A tryptophan, the largest of the amino acids, sits on a helix in this binding site, one turn from a glutamate. It belongs to our target, a chemotaxis phosphatase CheX-like domain-containing protein from Paenibacillus.

Here is the target sequence, which may be one domain of the protein: MKLENEYYEAVSRVGSNVLSGYLGMSISPLALREQEAAIDERDVAVLIEMLGQLDGQIICAMNEETAKQIVGRMFGGMEVNQLDEMGWSAIKEFGNWFVSGIATEFSNQGLEVNISHPNVNENEALIVGKQQYIVTPLESEYGIIDIYSLLNVKIAS

And here is the starting minibinder, 65 residues long: KTKEDYEQILEAFLKVQNKLIDAVDKTGNKPYLKFNQKSKKDFVKRFKKYMDRKLKEQAEEEARN

Structure prediction before any mutation:
């Protein structure tokens, strides 16, 4: 069943707000697409799961170079040449920021959902769904951040 | 990198984290507020251990030169 565009737009808005509003990046959402999740082992990805009036998964994915730039911004403009243990800790905290933004956004829309702690692909591949996701590409000066969303409304109006 | 450099890095991170915590607090979502406050505390602890290790490694390297 196809979700209303407003939920996918809300997820995109949260992603843009974290990146532009908190980190000062220039973010331009691109056209949505449908795609199976294909997360390369060399990419950086954050997985968030939701249960409640809205069930689903959200995956924030980017290449390693884009992730290094985001971590650098989180650290006040530091140059990051390799993701060490603190780099990956920053990526987990970026995931926490995303979780909190999504929780806030859906709460403002009157939705009751529980959102997981973020999982990252630092040591293990993420377990993703086999279905088609709605993908919102976010264009930035550091590359593309893809927001994969698979959202199912459980409560009929 | 000096101790002050590392402290500036942590300060930059906490500036963003504190803005998020303030936003969550305004929603009244107490579980996510507590989660973010704990995450901040845990990150600070990990960062300070990381900083101490890096500064010790630099001092040992300088002593060998």
């Amino acid at each position: 069943m196809k979700l209303e565009n407003e939920y996918y737009e809300a997820v995109s808005r949260v992603g843009s707000n974290v990146l532009s509003g908190y980190l000062g990046m220039s973010i331009s959402p691109l056209a949505l697409r449908e795609q199976e999740a294909a997360i390369d082992e060399r990419d950086v990805a954050v997985l968030i799961e939701m249960l409640g009036q809205l069930d689903g998964q959200i995956i924030c994915a980017m290449n390693e170079e884009t992730a290094k730039q985001i971590v650098g911004r989180m650290f006040g403009g530091m140059e990051v040449n390799q993701l060490d243990e603190m780099g990956w800790s920053a990526i987990k905290e970026f995931g926490n920021w995303f979780v909190s933004g999504i929780a806030t956004e859906f709460s403002n829309q009157g939705l009751e959902v529980n959102i997981s702690h973020p999982n990252v692909n630092e040591n293990e591949a993420l377990i993703v769904g086999k279905q088609q996701y709605i993908v919102t590409p976010l264009e930035s000066e550091y590359g593309i951040i893809d927001i994969y969303s698979l959202l199912n409304v459980k409560i009929a109006s | 990198k000096t101790k002050e450099d590392y402290e500036q890095i942590l300060e930059a991170f906490l500036k963003v984290q504190n803005k998020l915590i303030d936003a969550v607090d305004k929603t009244g979502n107490k579980p996510y507020l507590k989660f973010n406050q704990k995450s901040k505390k845990d990150f600070v602890k990990r960062f300070k251990k990381y900083m101490d290790r890096k500064l010790k490694e630099q001092a040992e390297e300088e002593a060998r030169n």

The binder lays two helices against the site. The first covers that tryptophan, Trp97, and the target's Tyr22 and Phe75. The second runs past the glutamate, Glu93, toward the target's Met86. Every structure and every verdict on binding here comes from prediction, with nothing measured.

We begin with F43V, in the binder's second helix, where the phenylalanine rests against the target's Phe75, Met86, Ser89 and Glu93. Computed binding goes down sharply. Valine keeps only Glu93, probably because it is too short to reach the hydrophobic pair of Phe75 and Met86. The starting sequence remains our working design.

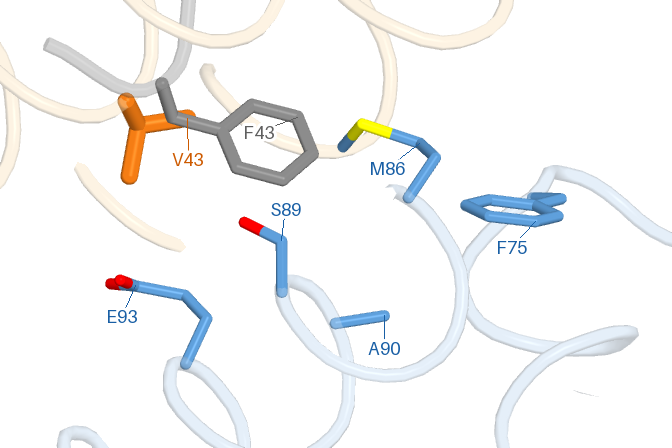
F43V beside Phe75, Met86 and Glu93, with the old side chain gray, the new one orange and the target's residues blue. The close-ups each come from a single predicted structure, whose polar contacts are dashed; the description keeps to bonds found in a majority of the models.

The next design combines V24Q and S39Y. Val24, in the first helix, grazes the target's Ser100 and Thr104, while Ser39, in the second, hydrogen-bonds to Glu93 and Asn96. The pair comes out far behind in the prediction. Glutamine is as peripheral as valine was, but tyrosine lies against Glu93 without either hydrogen bond, and the binder's Phe43 loses some packing. That points toward position 39, though neither change is tested alone.

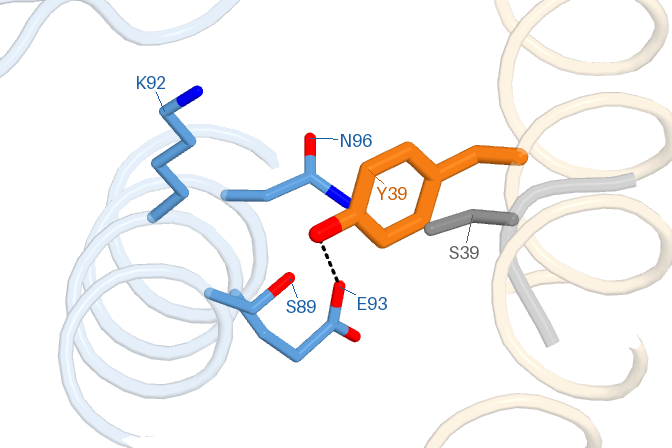
S39Y with the target's Lys92, Glu93 and Asn96.

Now take S39Q by itself, replacing the same partner of Glu93 and Asn96. The prediction is about level, so serine stays. Glutamine hydrogen-bonds to the target's His117 instead, which suggests that one polar arrangement can stand in for another here.

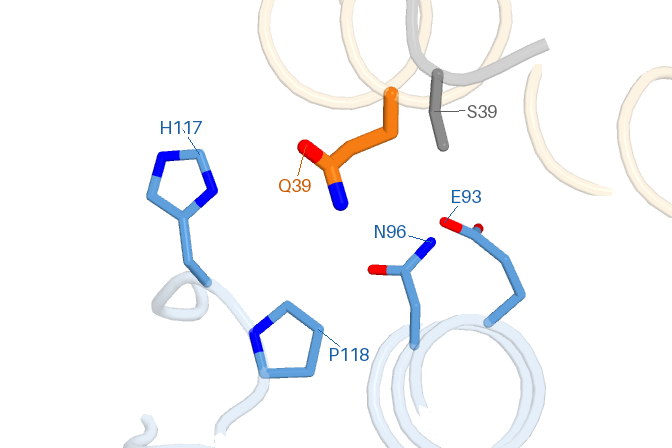
S39Q among the target's Glu93, Asn96 and His117.

One turn back along that helix, N36Y replaces an asparagine that hydrogen-bonds to the target's Ser100. Computed binding goes down a long way. Tyrosine leans on Asn96 and Ser100 but loses the bond, and a bulky ring seems a poor trade on this polar patch.

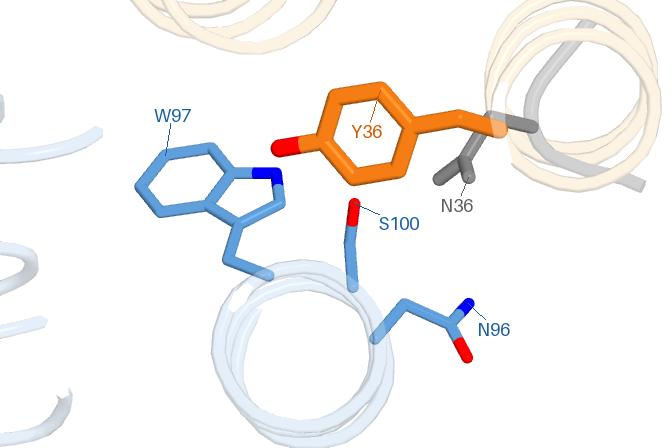
N36Y facing the target's Asn96, Trp97 and Ser100.

Toward the far end of the second helix we have Y50L. The tyrosine hydrogen-bonds to the target's Asp84 and lies along Asp84, Glu85 and Met86. In the prediction, this design comes out behind. Leucine retains Glu85 and Met86 but loses Asp84, so the ring's reach and its hydroxyl probably matter.

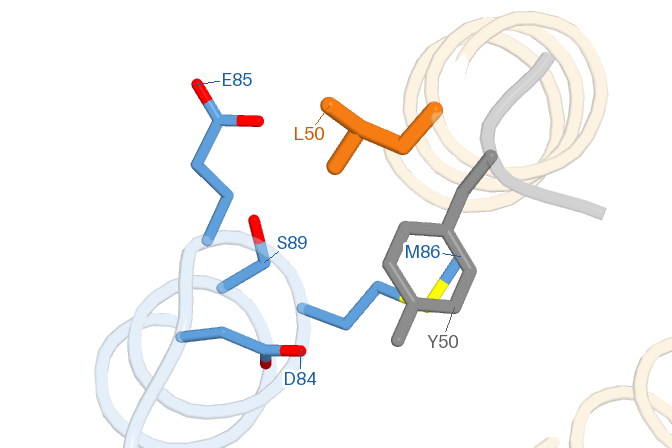
Y50L alongside the target's Asp84, Glu85 and Met86.

T27A takes us to the end of the first helix, where threonine sits against the target's Thr104. Computed binding goes up, and this becomes the working design. Alanine hardly reaches Thr104, so the contacts don't explain the gain. One possibility is that alanine suits a helix better than threonine, which branches close to the backbone.

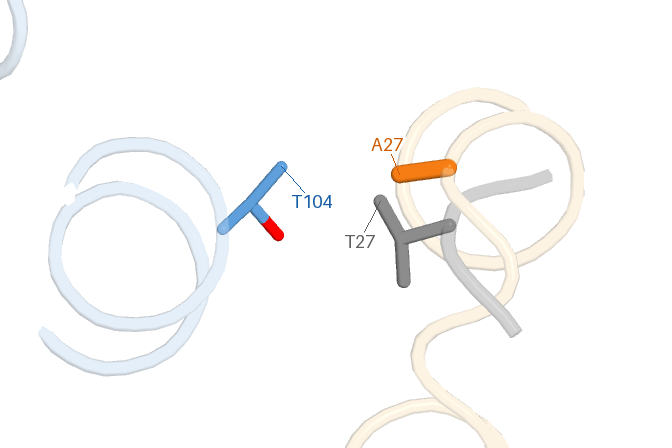
T27A opposite the target's Thr104.

On that background come I9M and S39R. Ile9, in the first helix, touches the target's Phe75 and Met78, and Ser39 still has its bonds to Glu93 and Asn96. The design comes out ahead in the prediction, and both changes carry forward. Methionine keeps isoleucine's partners. Arginine forms a salt bridge with Glu93, hydrogen-bonds to His117 and contacts Asn96 and Pro118. Pairing opposite charges is a plausible reason, but this comparison cannot divide the credit.

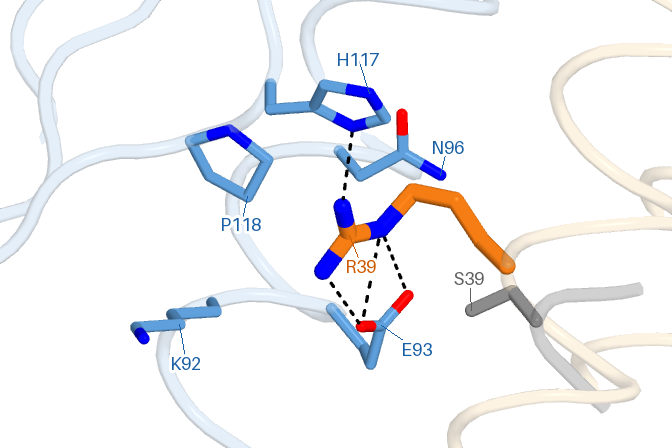
S39R with the target's Glu93, Asn96, His117 and Pro118.

Next, K19H comes with F43L. Lys19, in the first helix, lies against the target's Tyr22, and Phe43 spans Phe75, Met86, Ser89 and Glu93. Computed binding goes down. Histidine still meets Tyr22, whereas leucine only skims its surroundings and the binder's Arg46 loses its salt bridge to Glu93. The histidine may contribute, but together with the earlier valine this suggests that position 43 needs more than a smaller hydrophobic side chain offers.

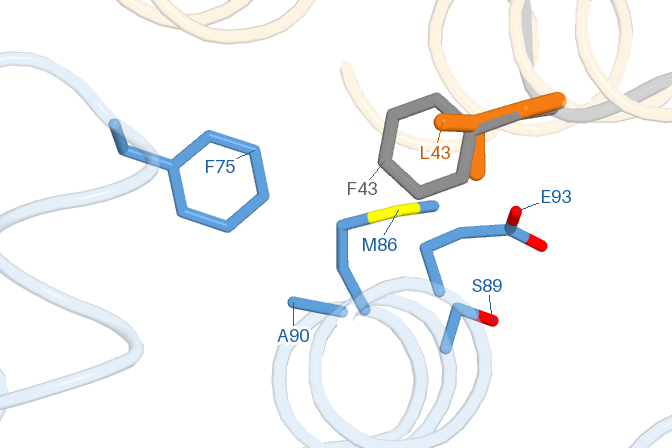
F43L near the target's Phe75, Met86, Ser89 and Glu93.

Consider K1E with A27L. Lys1, at the binder's tip, touches the target's Met78, and Ala27 just brushes Thr104 and Asn108. The prediction hardly moves, and neither change is kept. Glutamate still touches Met78, and leucine settles against Thr104, while the binder's Asn29 and Tyr32 lose hydrogen bonds. Gains and losses may cancel.

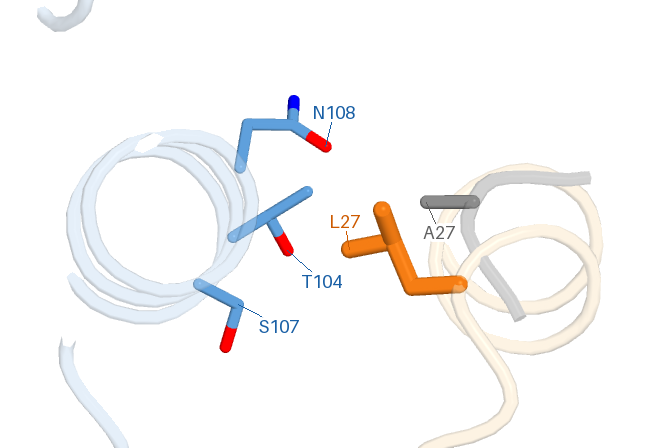
A27L beside the target's Thr104, Ser107 and Asn108.

R39I replaces the arginine that pairs with the target's Glu93 and bonds to His117. This one comes out behind in the prediction. Isoleucine contacts only Asn96, and its side chain can make neither polar interaction. Because this change stands alone, it supports the idea that arginine's charge and reach are useful here.

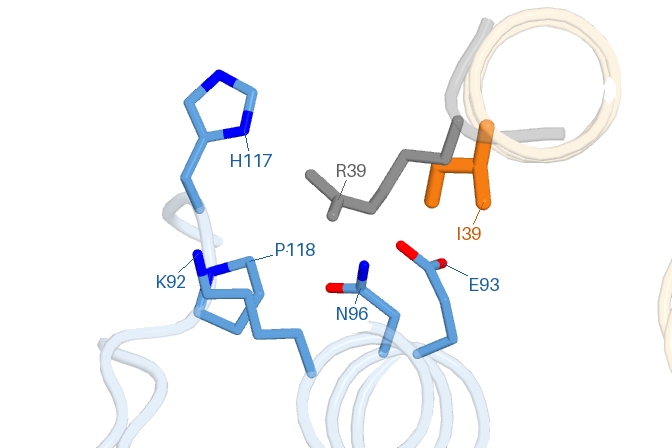
R39I among the target's Glu93, Asn96 and His117.

What about A27R, where alanine has only a light touch on the target's Thr104 and Asn108? Computed binding holds steady, and alanine stays. Arginine contacts both and hydrogen-bonds to Asn108, to no evident benefit. Alanine, leucine and arginine all favor helices more than threonine does, so helix preference fits this position better than size as an explanation.

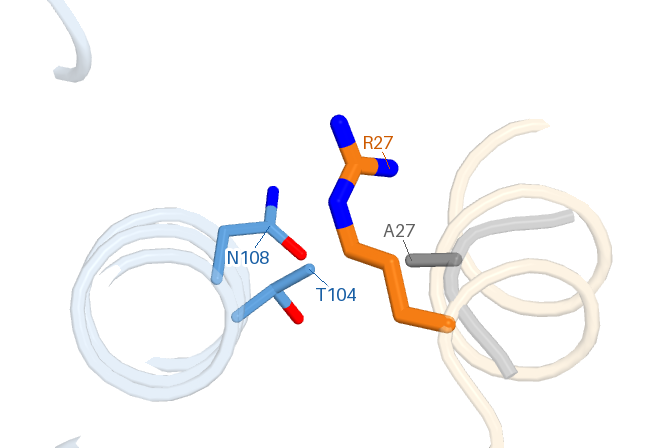
A27R with the target's Thr104 and Asn108.

Early in the second helix we have Y32L. The tyrosine covers the target's Ala103, Thr104 and the strand from Val113 to Ile115, and hydrogen-bonds to the backbone of Val113. Computed binding goes up, and leucine joins the working design. It touches only Ile115, but Asn29, in the binder's loop, now bonds to that Val113 backbone. Perhaps the smaller side chain lets the loop settle against the strand.

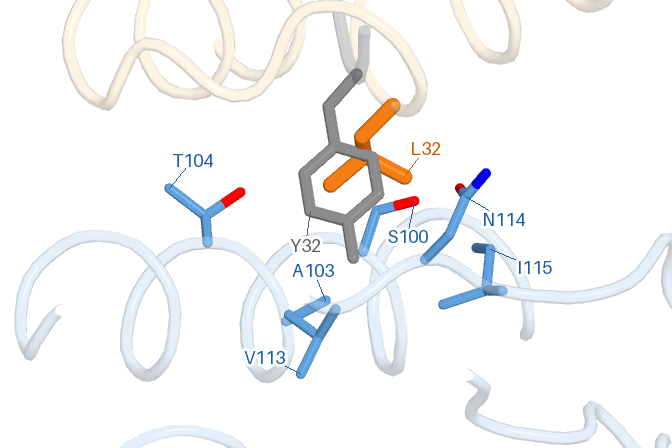
Y32L near the target's Ala103, Val113 and Ile115.

A turn further on, F35D replaces a ring that lies over the target's Ile115, Ser116 and His117. The prediction is essentially a tie, and phenylalanine stays. Aspartate makes only glancing contact with Asn96 and His117. The contacts don't explain why losing that packing costs so little.

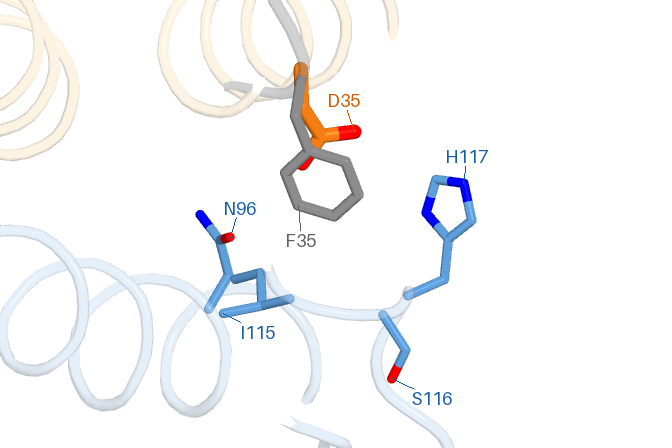
F35D by the target's Asn96, Ile115, Ser116 and His117.

Back in the first helix, A23E changes an alanine that scarcely reaches the target's Thr104. Computed binding is much the same, so the working design stands. Glutamate adds a hydrogen bond to the target's Tyr22, which may only repay the cost of drawing a charged group away from water.

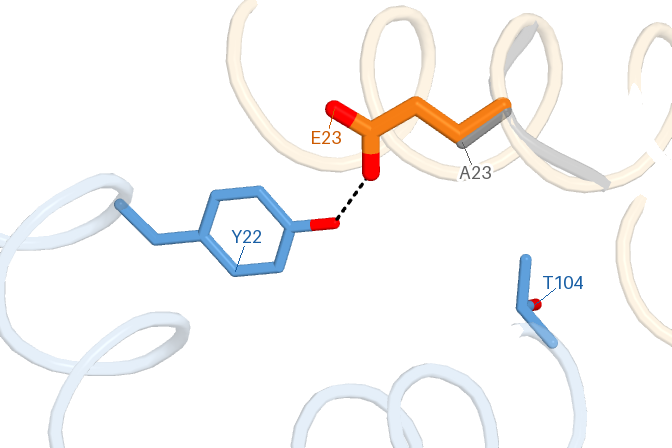
A23E with the target's Tyr22 and Thr104.

With M9V we shorten the methionine resting on the target's Phe75 and Met78. The two designs run level in the prediction, and methionine is retained. Valine reaches both partners, although the binder's Phe13 loses touch with Met74 and Phe75. Apparently the length of this hydrophobic side chain is not critical.

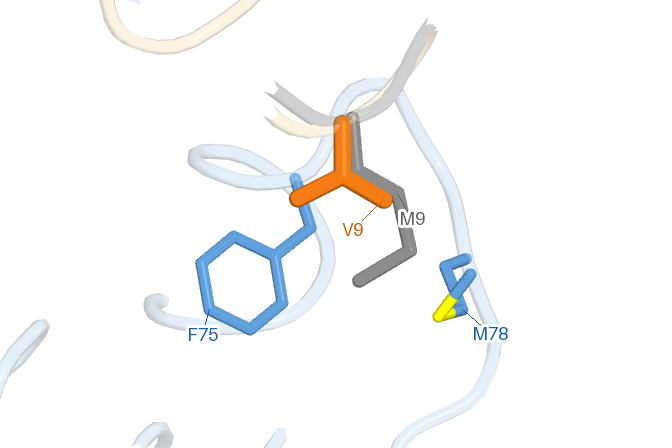
M9V against the target's Phe75 and Met78.

Then comes L32H, at the leucine whose partner is the target's Ile115. There is no real shift in computed binding, and we keep leucine. Histidine holds on to Ile115 and adds a hydrogen bond to Ser100. Both residues are smaller than tyrosine, so size may count for more than polarity here.

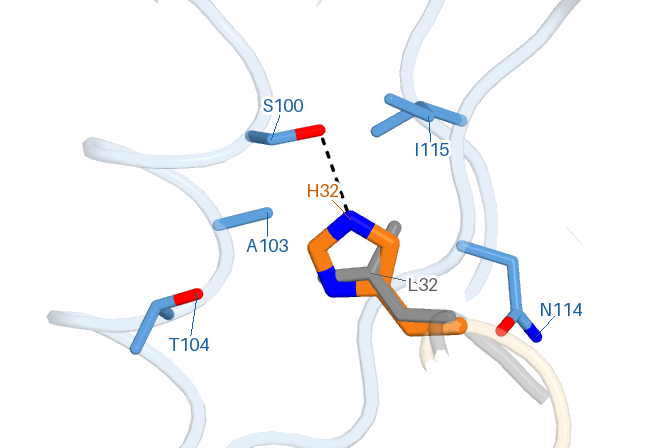
L32H beside the target's Ser100, Ala103 and Ile115.

V16A trims a valine in the first helix that contacts the target's Tyr22 and Trp97. The prediction stays about where it was, and the change is set aside. Alanine gives up Tyr22 but keeps Trp97, suggesting that the Tyr22 contact adds little from this position.

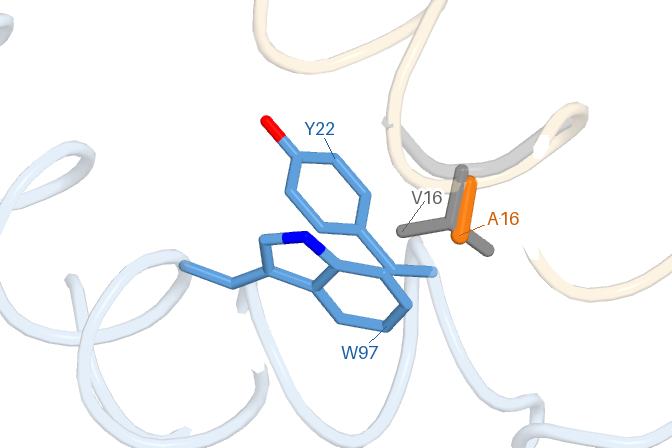
V16A with the target's Tyr22 and Trp97.

Nearby, A12S is paired with F13Y. Ala12 touches the target's Phe75, while Phe13 nestles among Met74, Phe75, Glu93 and Trp97, with a backbone hydrogen bond to Met74. Computed binding is roughly unchanged, and neither change carries forward. Serine keeps Phe75. Tyrosine keeps Trp97 and gains a hydrogen bond to Glu93 but loses Met74 and Phe75, possibly an even exchange.

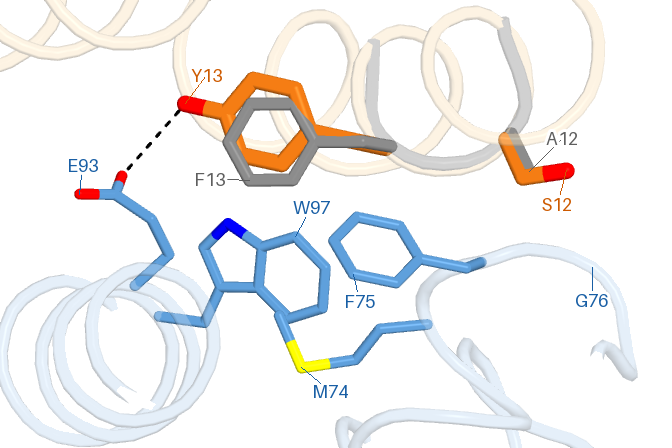
F13Y and A12S among the target's Met74, Phe75, Glu93 and Trp97.

The best design overall therefore carries I9M, T27A, Y32L and S39R, and it comes out far ahead of the start in the prediction, with a confidently modelled interface.

Here is its sequence: KTKEDYEQMLEAFLKVQNKLIDAVDKAGNKPLLKFNQKRKKDFVKRFKKYMDRKLKEQAEEEARN

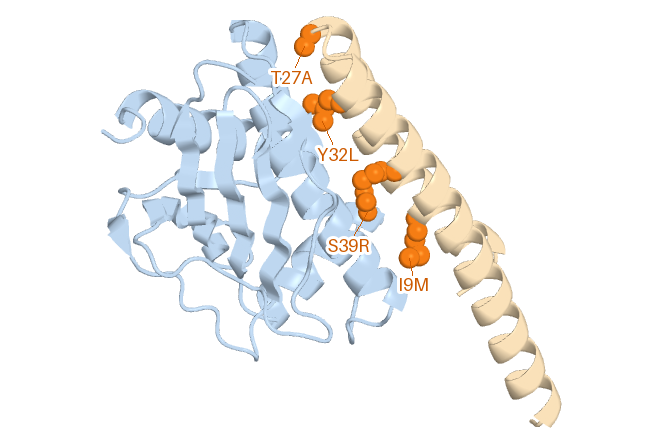
The whole final complex, with the target pale blue, the binder pale orange and the side chains that differ from the start as orange spheres.

So what does this target want from a binder? The predictions are most demanding along the binder's second helix. They favor phenylalanine at 43 against the target's Phe75 and Met86, tyrosine at 50 reaching Asp84, a compact hydrogen-bonding residue at 36 facing Ser100, and arginine at 39 linking Glu93 and His117. They also favor something smaller than tyrosine at 32 and a good helix former at 27.

The first helix covers the target's Phe75 and Trp97 with largely hydrophobic side chains, and the predictions allow some latitude at binder positions 9, 12, 13 and 16, as they do at 23 and 35. They argue against smaller aliphatic residues at 43 or 50, and against trading the polar contacts at 36 or 39 for packing alone. Nor should we count on extra contacts, since a new hydrogen bond here often leaves computed binding where it was.